Engineer: The target is acyl carrier protein from Streptococcus pneumoniae serotype 4.

Target sequence: MAVFEKVQEIIVEELGKDASEVTLESTFDDLDADSLDLFQVISEIEDAFDIQIEAENDLKTVGDLVAYVEEQAK

Starting nanobody sequence: QVQLQESGGGLVQAGGSLRLSCTTSGFTSNRYILSWFRQAPGEEREFVGEIIVLFSVTRYADSVKGRFTISRDNAKNTFYLQMNSLKTEDTAVYYCARASLPVDDPNDLSAYDPWGQGTQVTVSS

Co-folded model of the target and the binder:
Amino acid sequence: MAVFEKVQEIIVEELGKDASEVTLESTFDDLDADSLDLFQVISEIEDAFDIQIEAENDLKTVGDLVAYVEEQAK
Amino acid sequence: QVQLQESGGGLVQAGGSLRLSCTTSGFTSNRYILSWFRQAPGEEREFVGEIIVLFSVTRYADSVKGRFTISRDNAKNTFYLQMNSLKTEDTAVYYCARASLPVDDPNDLSAYDPWGQGTQVTVSS
Repeated sequence: MAVFEKVQEIIVEELGKDASEVTLESTFDDLDADSLDLFQVISEIEDAFDIQIEAENDLKTVGDLVAYVEEQAK
Repeated sequence: QVQLQESGGGLVQAGGSLRLSCTTSGFTSNRYILSWFRQAPGEEREFVGEIIVLFSVTRYADSVKGRFTISRDNAKNTFYLQMNSLKTEDTAVYYCARASLPVDDPNDLSAYDPWGQGTQVTVSS
């Protein structure tokens, strides 16, 4: 499964959104998530890709997060 | 170690604007929450707003929504609280504080460490 598709799946599951609401251009602010939701998304992504998310730059959009995961999973 | 220091407080007339700064040092990632609180004399500290730093997600107390905005500088050393349309009831000592774990109740003061020393904001009529 491509990184975007897996990340989208996790976000849909954890935030209770439709997949159509979660695009590369979506911001996490627009997804109306609280800190519990977002930290759980981080945890599920770390488990799925066997990485640690310690970004120094903002991951403002889903696309930013996907790019970060793609770089870390290499 | 993470350290926080507020600045920018002062005297302002009702309807005016003021920008507070929270200077940060000692962090190694964006994986934390930066929150603003305020405390009027004789009252408990109350939540004003937060930024979930990694994702740049902001949330605000109902009493300040639409008037206050949290942002971060380009060098990522300083958070700002932009306060517009100030009211006399906004008079308080303002604090910034950090949480490294998700916070269920933003008014749970035990979730935050460290705290800044506070900066006084006084809104006159």

Analyst: All structures and binding effects here are computed, not measured.

Engineer: Is the binder's L101→E variant predicted to improve on the starting sequence?

Analyst: No, it is roughly equal. L101, in CDR3, only grazes target F39, and glutamate finds no lasting partner, so there is apparently little to lose. The start remains the parent sequence, on which the next round builds.

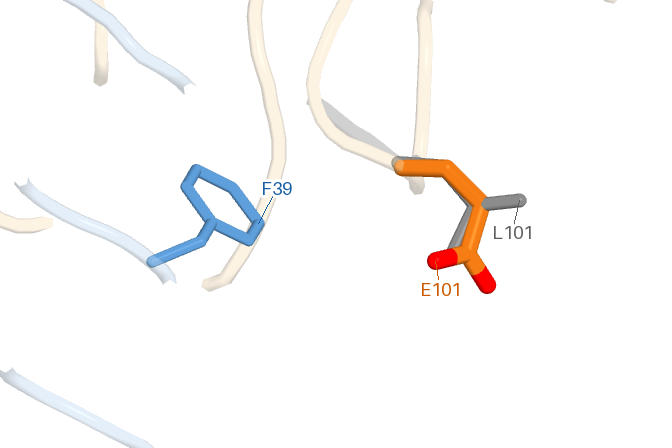
L101→E beside target F39, with the old side chain gray, the new one orange and the target blue. Each close-up shows one of several predicted models, with close polar atoms joined by dashes; some don't hold up in repeat predictions, and the text doesn't count them.

Engineer: Tighter or looser binding after F55→I + R59→W?

Analyst: Much looser, as modelled. In CDR2, isoleucine keeps F55's contacts with target L38, I42 and L59 but misses F28. Tryptophan still meets target D34 but lacks arginine's salt bridge to D32 and hydrogen bond to the A33 backbone. Either replacement could be responsible.

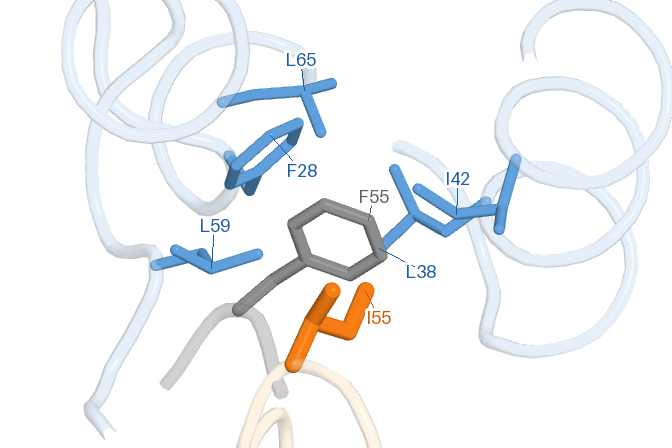
F55→I with target F28, L38, I42, L59 and L65.

Engineer: Does R31→K + P102→G give the target a stronger partner?

Analyst: Yes, a stronger predicted partner, and this becomes the parent sequence. In CDR1, lysine keeps the salt bridge to target E46 but drops a hydrogen bond to I53. Glycine trades proline's packing against target S35, L36 and F39 for a backbone hydrogen bond to S35, while binder L101 settles against target S35 and F39. This round cannot divide the credit.

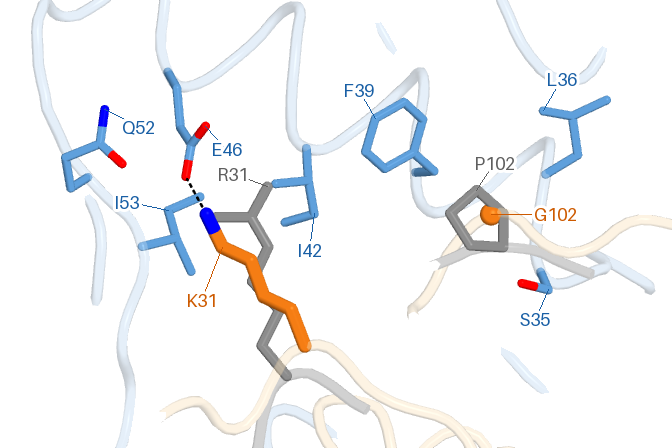
R31→K + P102→G with target S35, L36, F39, E46 and I53.

Engineer: Suppose someone swaps in F55→V. Is that an upgrade?

Analyst: No, a predicted downgrade. Valine still touches target F28 and L38 but loses I42 and L59, probably because it is too small to span this hydrophobic patch.

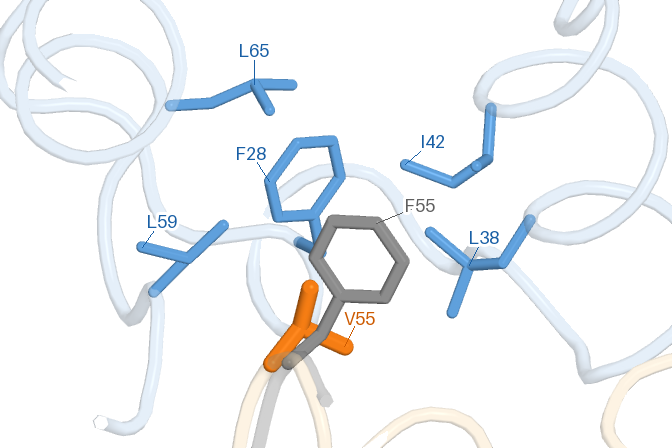
F55→V with target F28, L38, I42, L59 and L65.

Engineer: How's binding affected by N30→F + G102→Y?

Analyst: Negatively, in the prediction. Phenylalanine rests on target A55 and E56, giving up asparagine's hydrogen bond to the A55 backbone. Tyrosine meets target F39 but loses glycine's bond to S35. Both exchange a hydrogen bond for packing, and either may be costly.

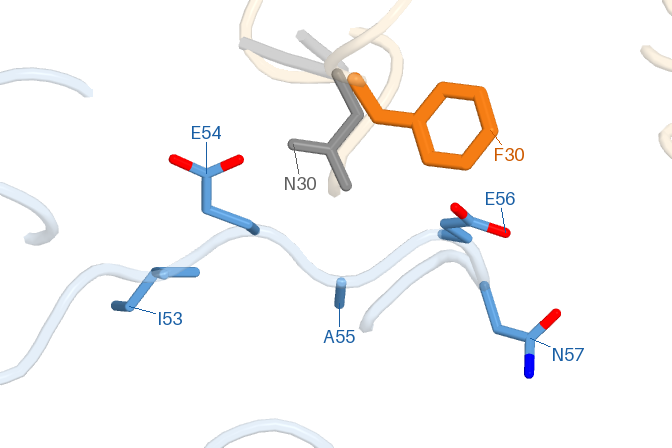
N30→F with target I53 through N57.

Engineer: Is F55→V + L101→I neutral for binding?

Analyst: No, it's predicted to be detrimental. Valine here retains only target F28, while isoleucine loses leucine's contact with target S35 and just brushes F39. F55→V is already unfavorable alone, so isoleucine's share is unclear.

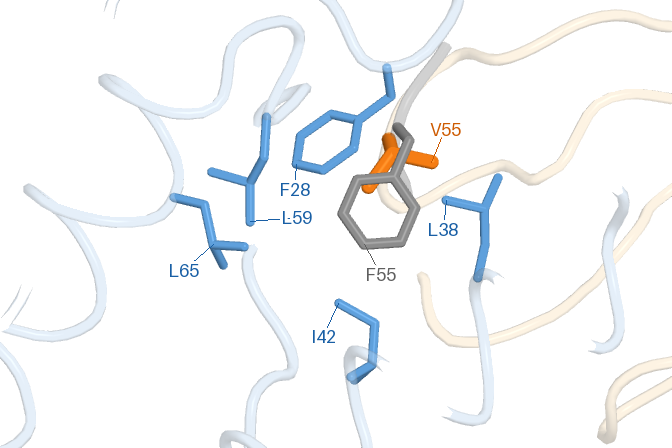
F55→V with target F28, L38, I42, L59 and L65.

Engineer: Is D104→G predicted to improve on the parent sequence?

Analyst: No, it is about level and is not kept. Aspartate lies against target L36, which glycine hardly reaches, suggesting that this CDR3 contact contributes little.

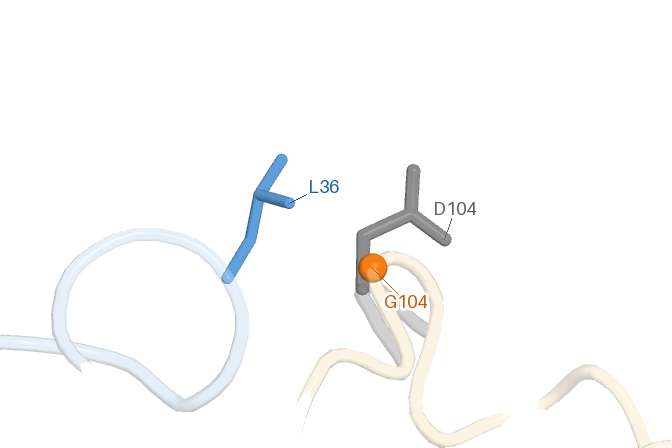
D104→G beside target L36.

Engineer: Tighter or looser after I33→V?

Analyst: Tighter, by prediction, so it joins the parent sequence. Isoleucine in CDR1 presses against target S35, whereas the smaller valine only skims it. No new contact appears to explain the gain.

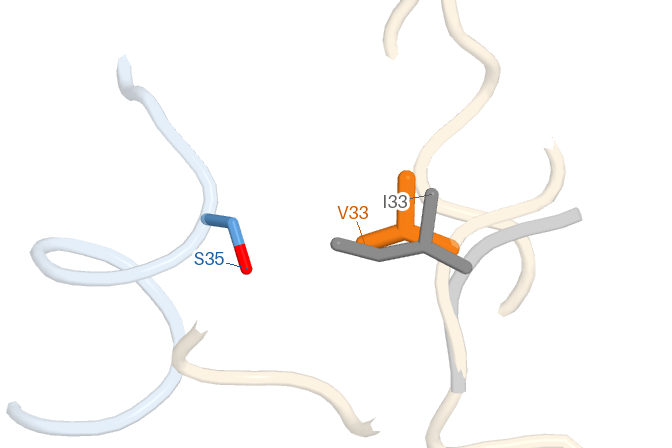
I33→V beside target S35.

Engineer: Does going back with G102→P make a stronger partner?

Analyst: No, a weaker one is expected. Proline regains target L36 and F39 but loses the backbone hydrogen bond to S35. Its ring restricts the backbone and removes the amide hydrogen, which may suit this loop poorly. This reversal suggests glycine contributes to the earlier paired gain.

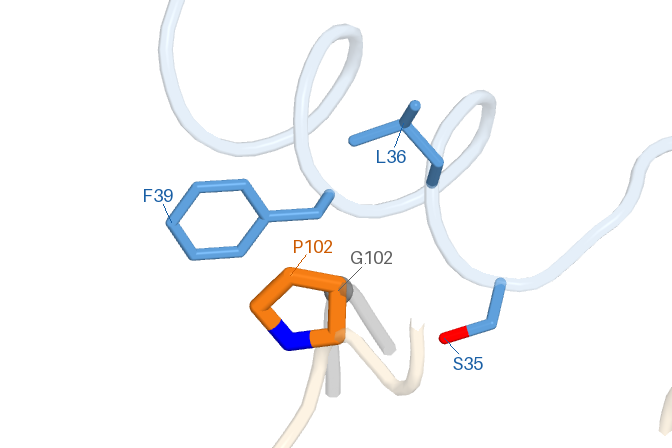
G102→P with target S35, L36 and F39.

Engineer: Would N30→P + G102→A be an upgrade?

Analyst: No, a computed downgrade. Proline touches target E54 instead of hydrogen bonding to the backbone of A55 and E56. Alanine reaches target F39, but even this small side chain comes without glycine's bond to S35. The two effects cannot be separated.

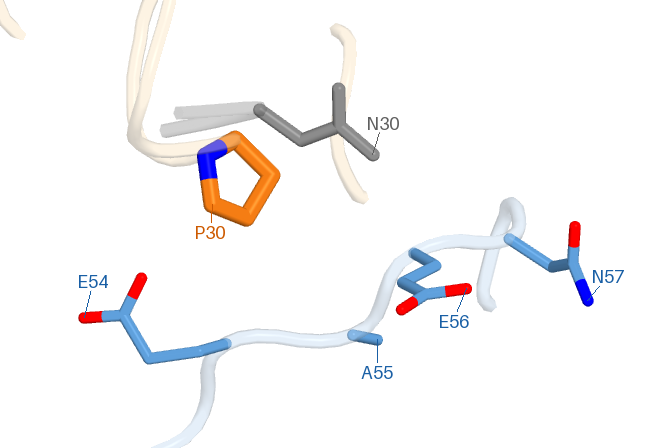
N30→P with target E54 through N57.

Engineer: How's binding affected by L54→N?

Analyst: Very negatively, as modelled. This CDR2 position keeps its backbone hydrogen bond with target L59 but stops packing against it. Asparagine is close to leucine in size, so its polarity is a plausible problem.

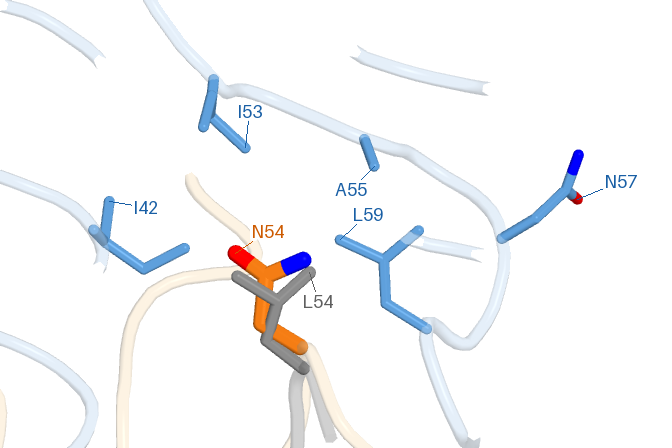
L54→N with target I42, I53, A55, N57 and L59.

Engineer: Is L54→F a neutral change?

Analyst: No, it's expected to be detrimental. Phenylalanine preserves both interactions with target L59 and adds I42, I53 and A55. The contacts don't explain the decline, though the ring may fit less comfortably than leucine.

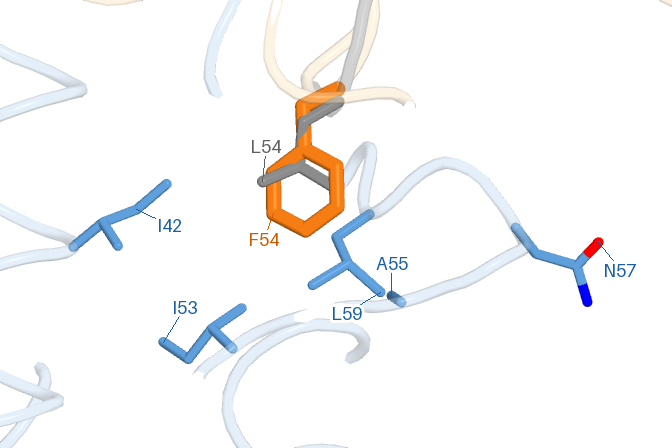
L54→F with target I42, I53, A55, N57 and L59.

Engineer: Is F55→Y predicted to be an improvement?

Analyst: No, a large step backward. Tyrosine keeps target F28 and L38 but loses I42. It adds only a hydroxyl, which is probably costly to bury among nonpolar side chains.

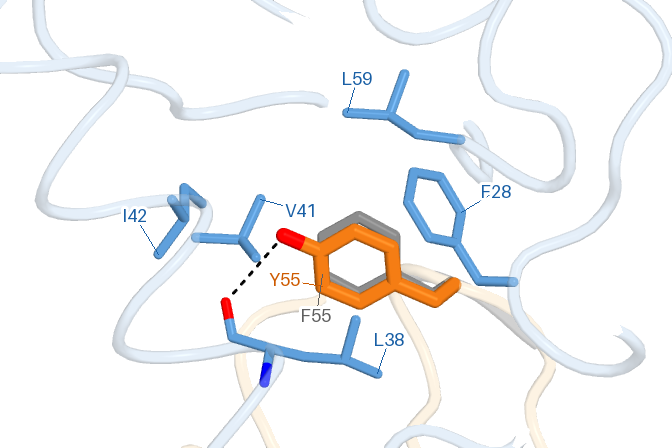
F55→Y with target F28, L38, V41, I42 and L59.

Engineer: Tighter or looser after L54→Q + L101→V?

Analyst: Looser, the prediction says. Glutamine retains target L59 and adds hydrogen bonds to the backbone of A55 and N57. Valine loses most of leucine's packing against target S35 and F39. Binder G102 also loses its bond to target S35, and binder D104 sits near the like-charged target D34. Neither replacement can be singled out.

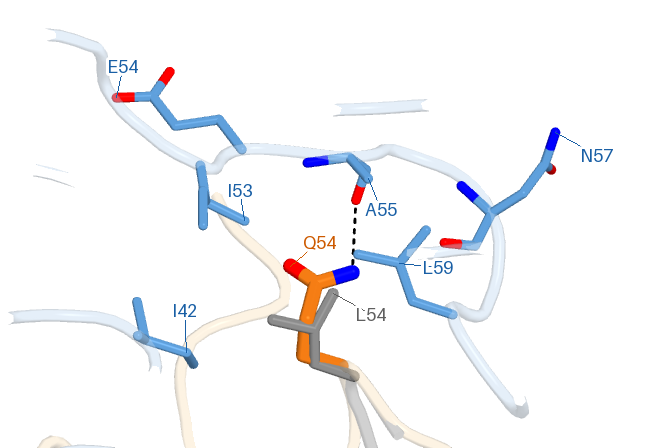
L54→Q with target I42, A55, N57 and L59.

Engineer: Does V57→R give the target a stronger partner?

Analyst: No, a far weaker one is predicted. Arginine keeps valine's contacts with target F28, D29 and L38 and adds salt bridges to D29 and D32. However, binder R59 loses its hold on target D32 and D34, so the two CDR2 arginines may be competing for one acidic patch.

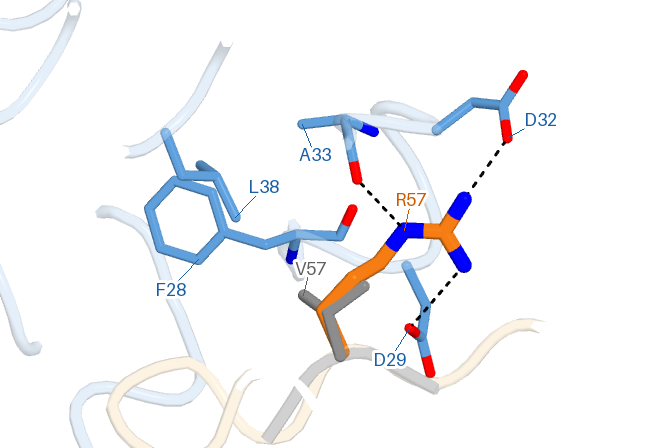
V57→R with target F28, D29, D32, A33 and L38.

Engineer: Suppose L54→T goes in. Is that an upgrade?

Analyst: No, a large predicted downgrade. Threonine keeps the backbone bond with target L59, but its packing shifts from L59 to I42. Binder K31 and T58 also lose hydrogen bonds. Taken together, the variants here suggest that both leucine's shape and its nonpolar character matter.

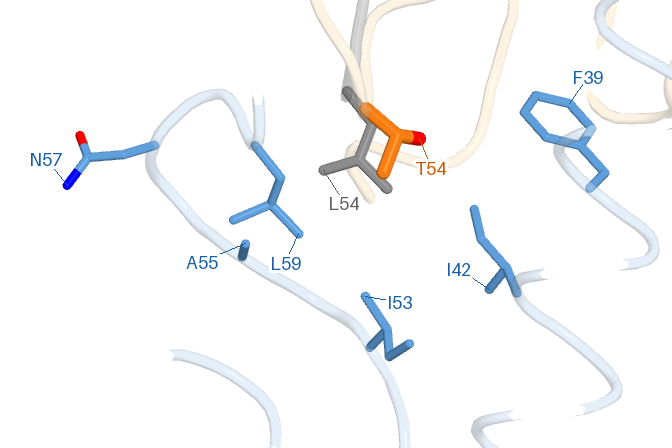
L54→T with target F39, I42, I53 and L59.

Engineer: How's binding affected by S56→V?

Analyst: Positively, as computed, and it enters the parent sequence. Valine exchanges serine's hydrogen bond to target D58 for packing and still touches K60. Binder K76, in the framework, swaps a hydrogen bond to target N57 for a salt bridge to D58. The benefit may come from freeing that carboxylate for a charged partner.

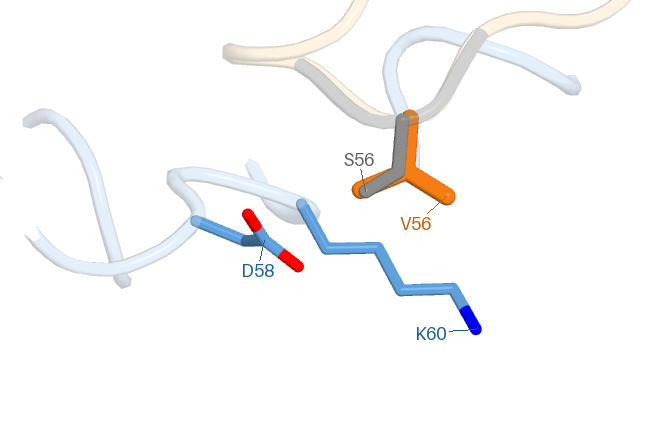
S56→V with target D58 and K60.

Engineer: Is I52→L neutral as far as binding goes?

Analyst: No, it's modelled as detrimental. Leucine keeps target S35 and L38 but trades D34 for F39. Binder R59 loses target D34, and binder L101 loses target S35 and F39, so moving one branch in CDR2 seems to unsettle its neighbors.

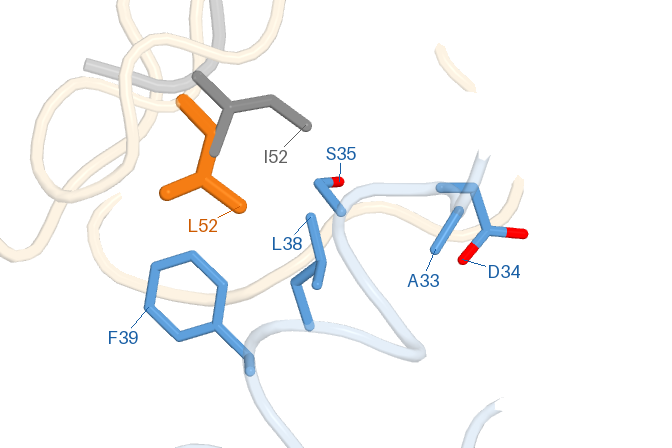
I52→L with target D34, S35, L38 and F39.

Engineer: Which design comes out best overall?

Analyst: The one carrying R31→K + I33→V + S56→V + P102→G. It is predicted to bind far better than the start, with a confidently modelled interface.

Final sequence: QVQLQESGGGLVQAGGSLRLSCTTSGFTSNKYVLSWFRQAPGEEREFVGEIIVLFVVTRYADSVKGRFTISRDNAKNTFYLQMNSLKTEDTAVYYCARASLGVDDPNDLSAYDPWGQGTQVTVSS

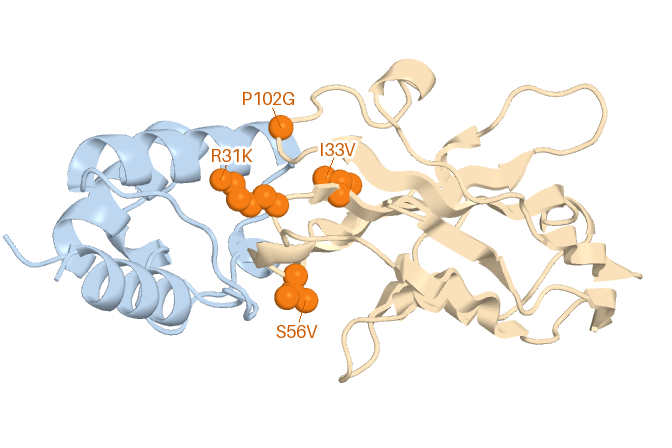
The final complex, with the target pale blue, the binder pale orange and side chains that differ from the start as orange spheres.

Engineer: What does this target want from a binder?

Analyst: The predictions favor a precisely shaped hydrophobic core in CDR2. Binder F55 spans target F28, L38, I42 and L59, binder L54 lies against target L59, and binder I52 meets target D34, S35 and L38. Valines suit binder positions 56 and 57.

Around that core, positive side chains meet acidic ones: binder K31 pairs with target E46 and E54, R59 with target D32, and K76 with target D58. In CDR3, the predictions favor glycine at 102, its backbone bonded to target S35, with binder L101 packed alongside. In CDR1 they prefer valine to isoleucine at 33. Binder N30 bonds to the target backbone, though its value is never isolated.

They disfavor smaller or hydroxyl-bearing side chains at binder position 55, polar or aromatic ones at 54, leucine at 52, arginine at 57 and proline at 102. Extra contacts alone are a poor guide, especially when a neighbor loses its own.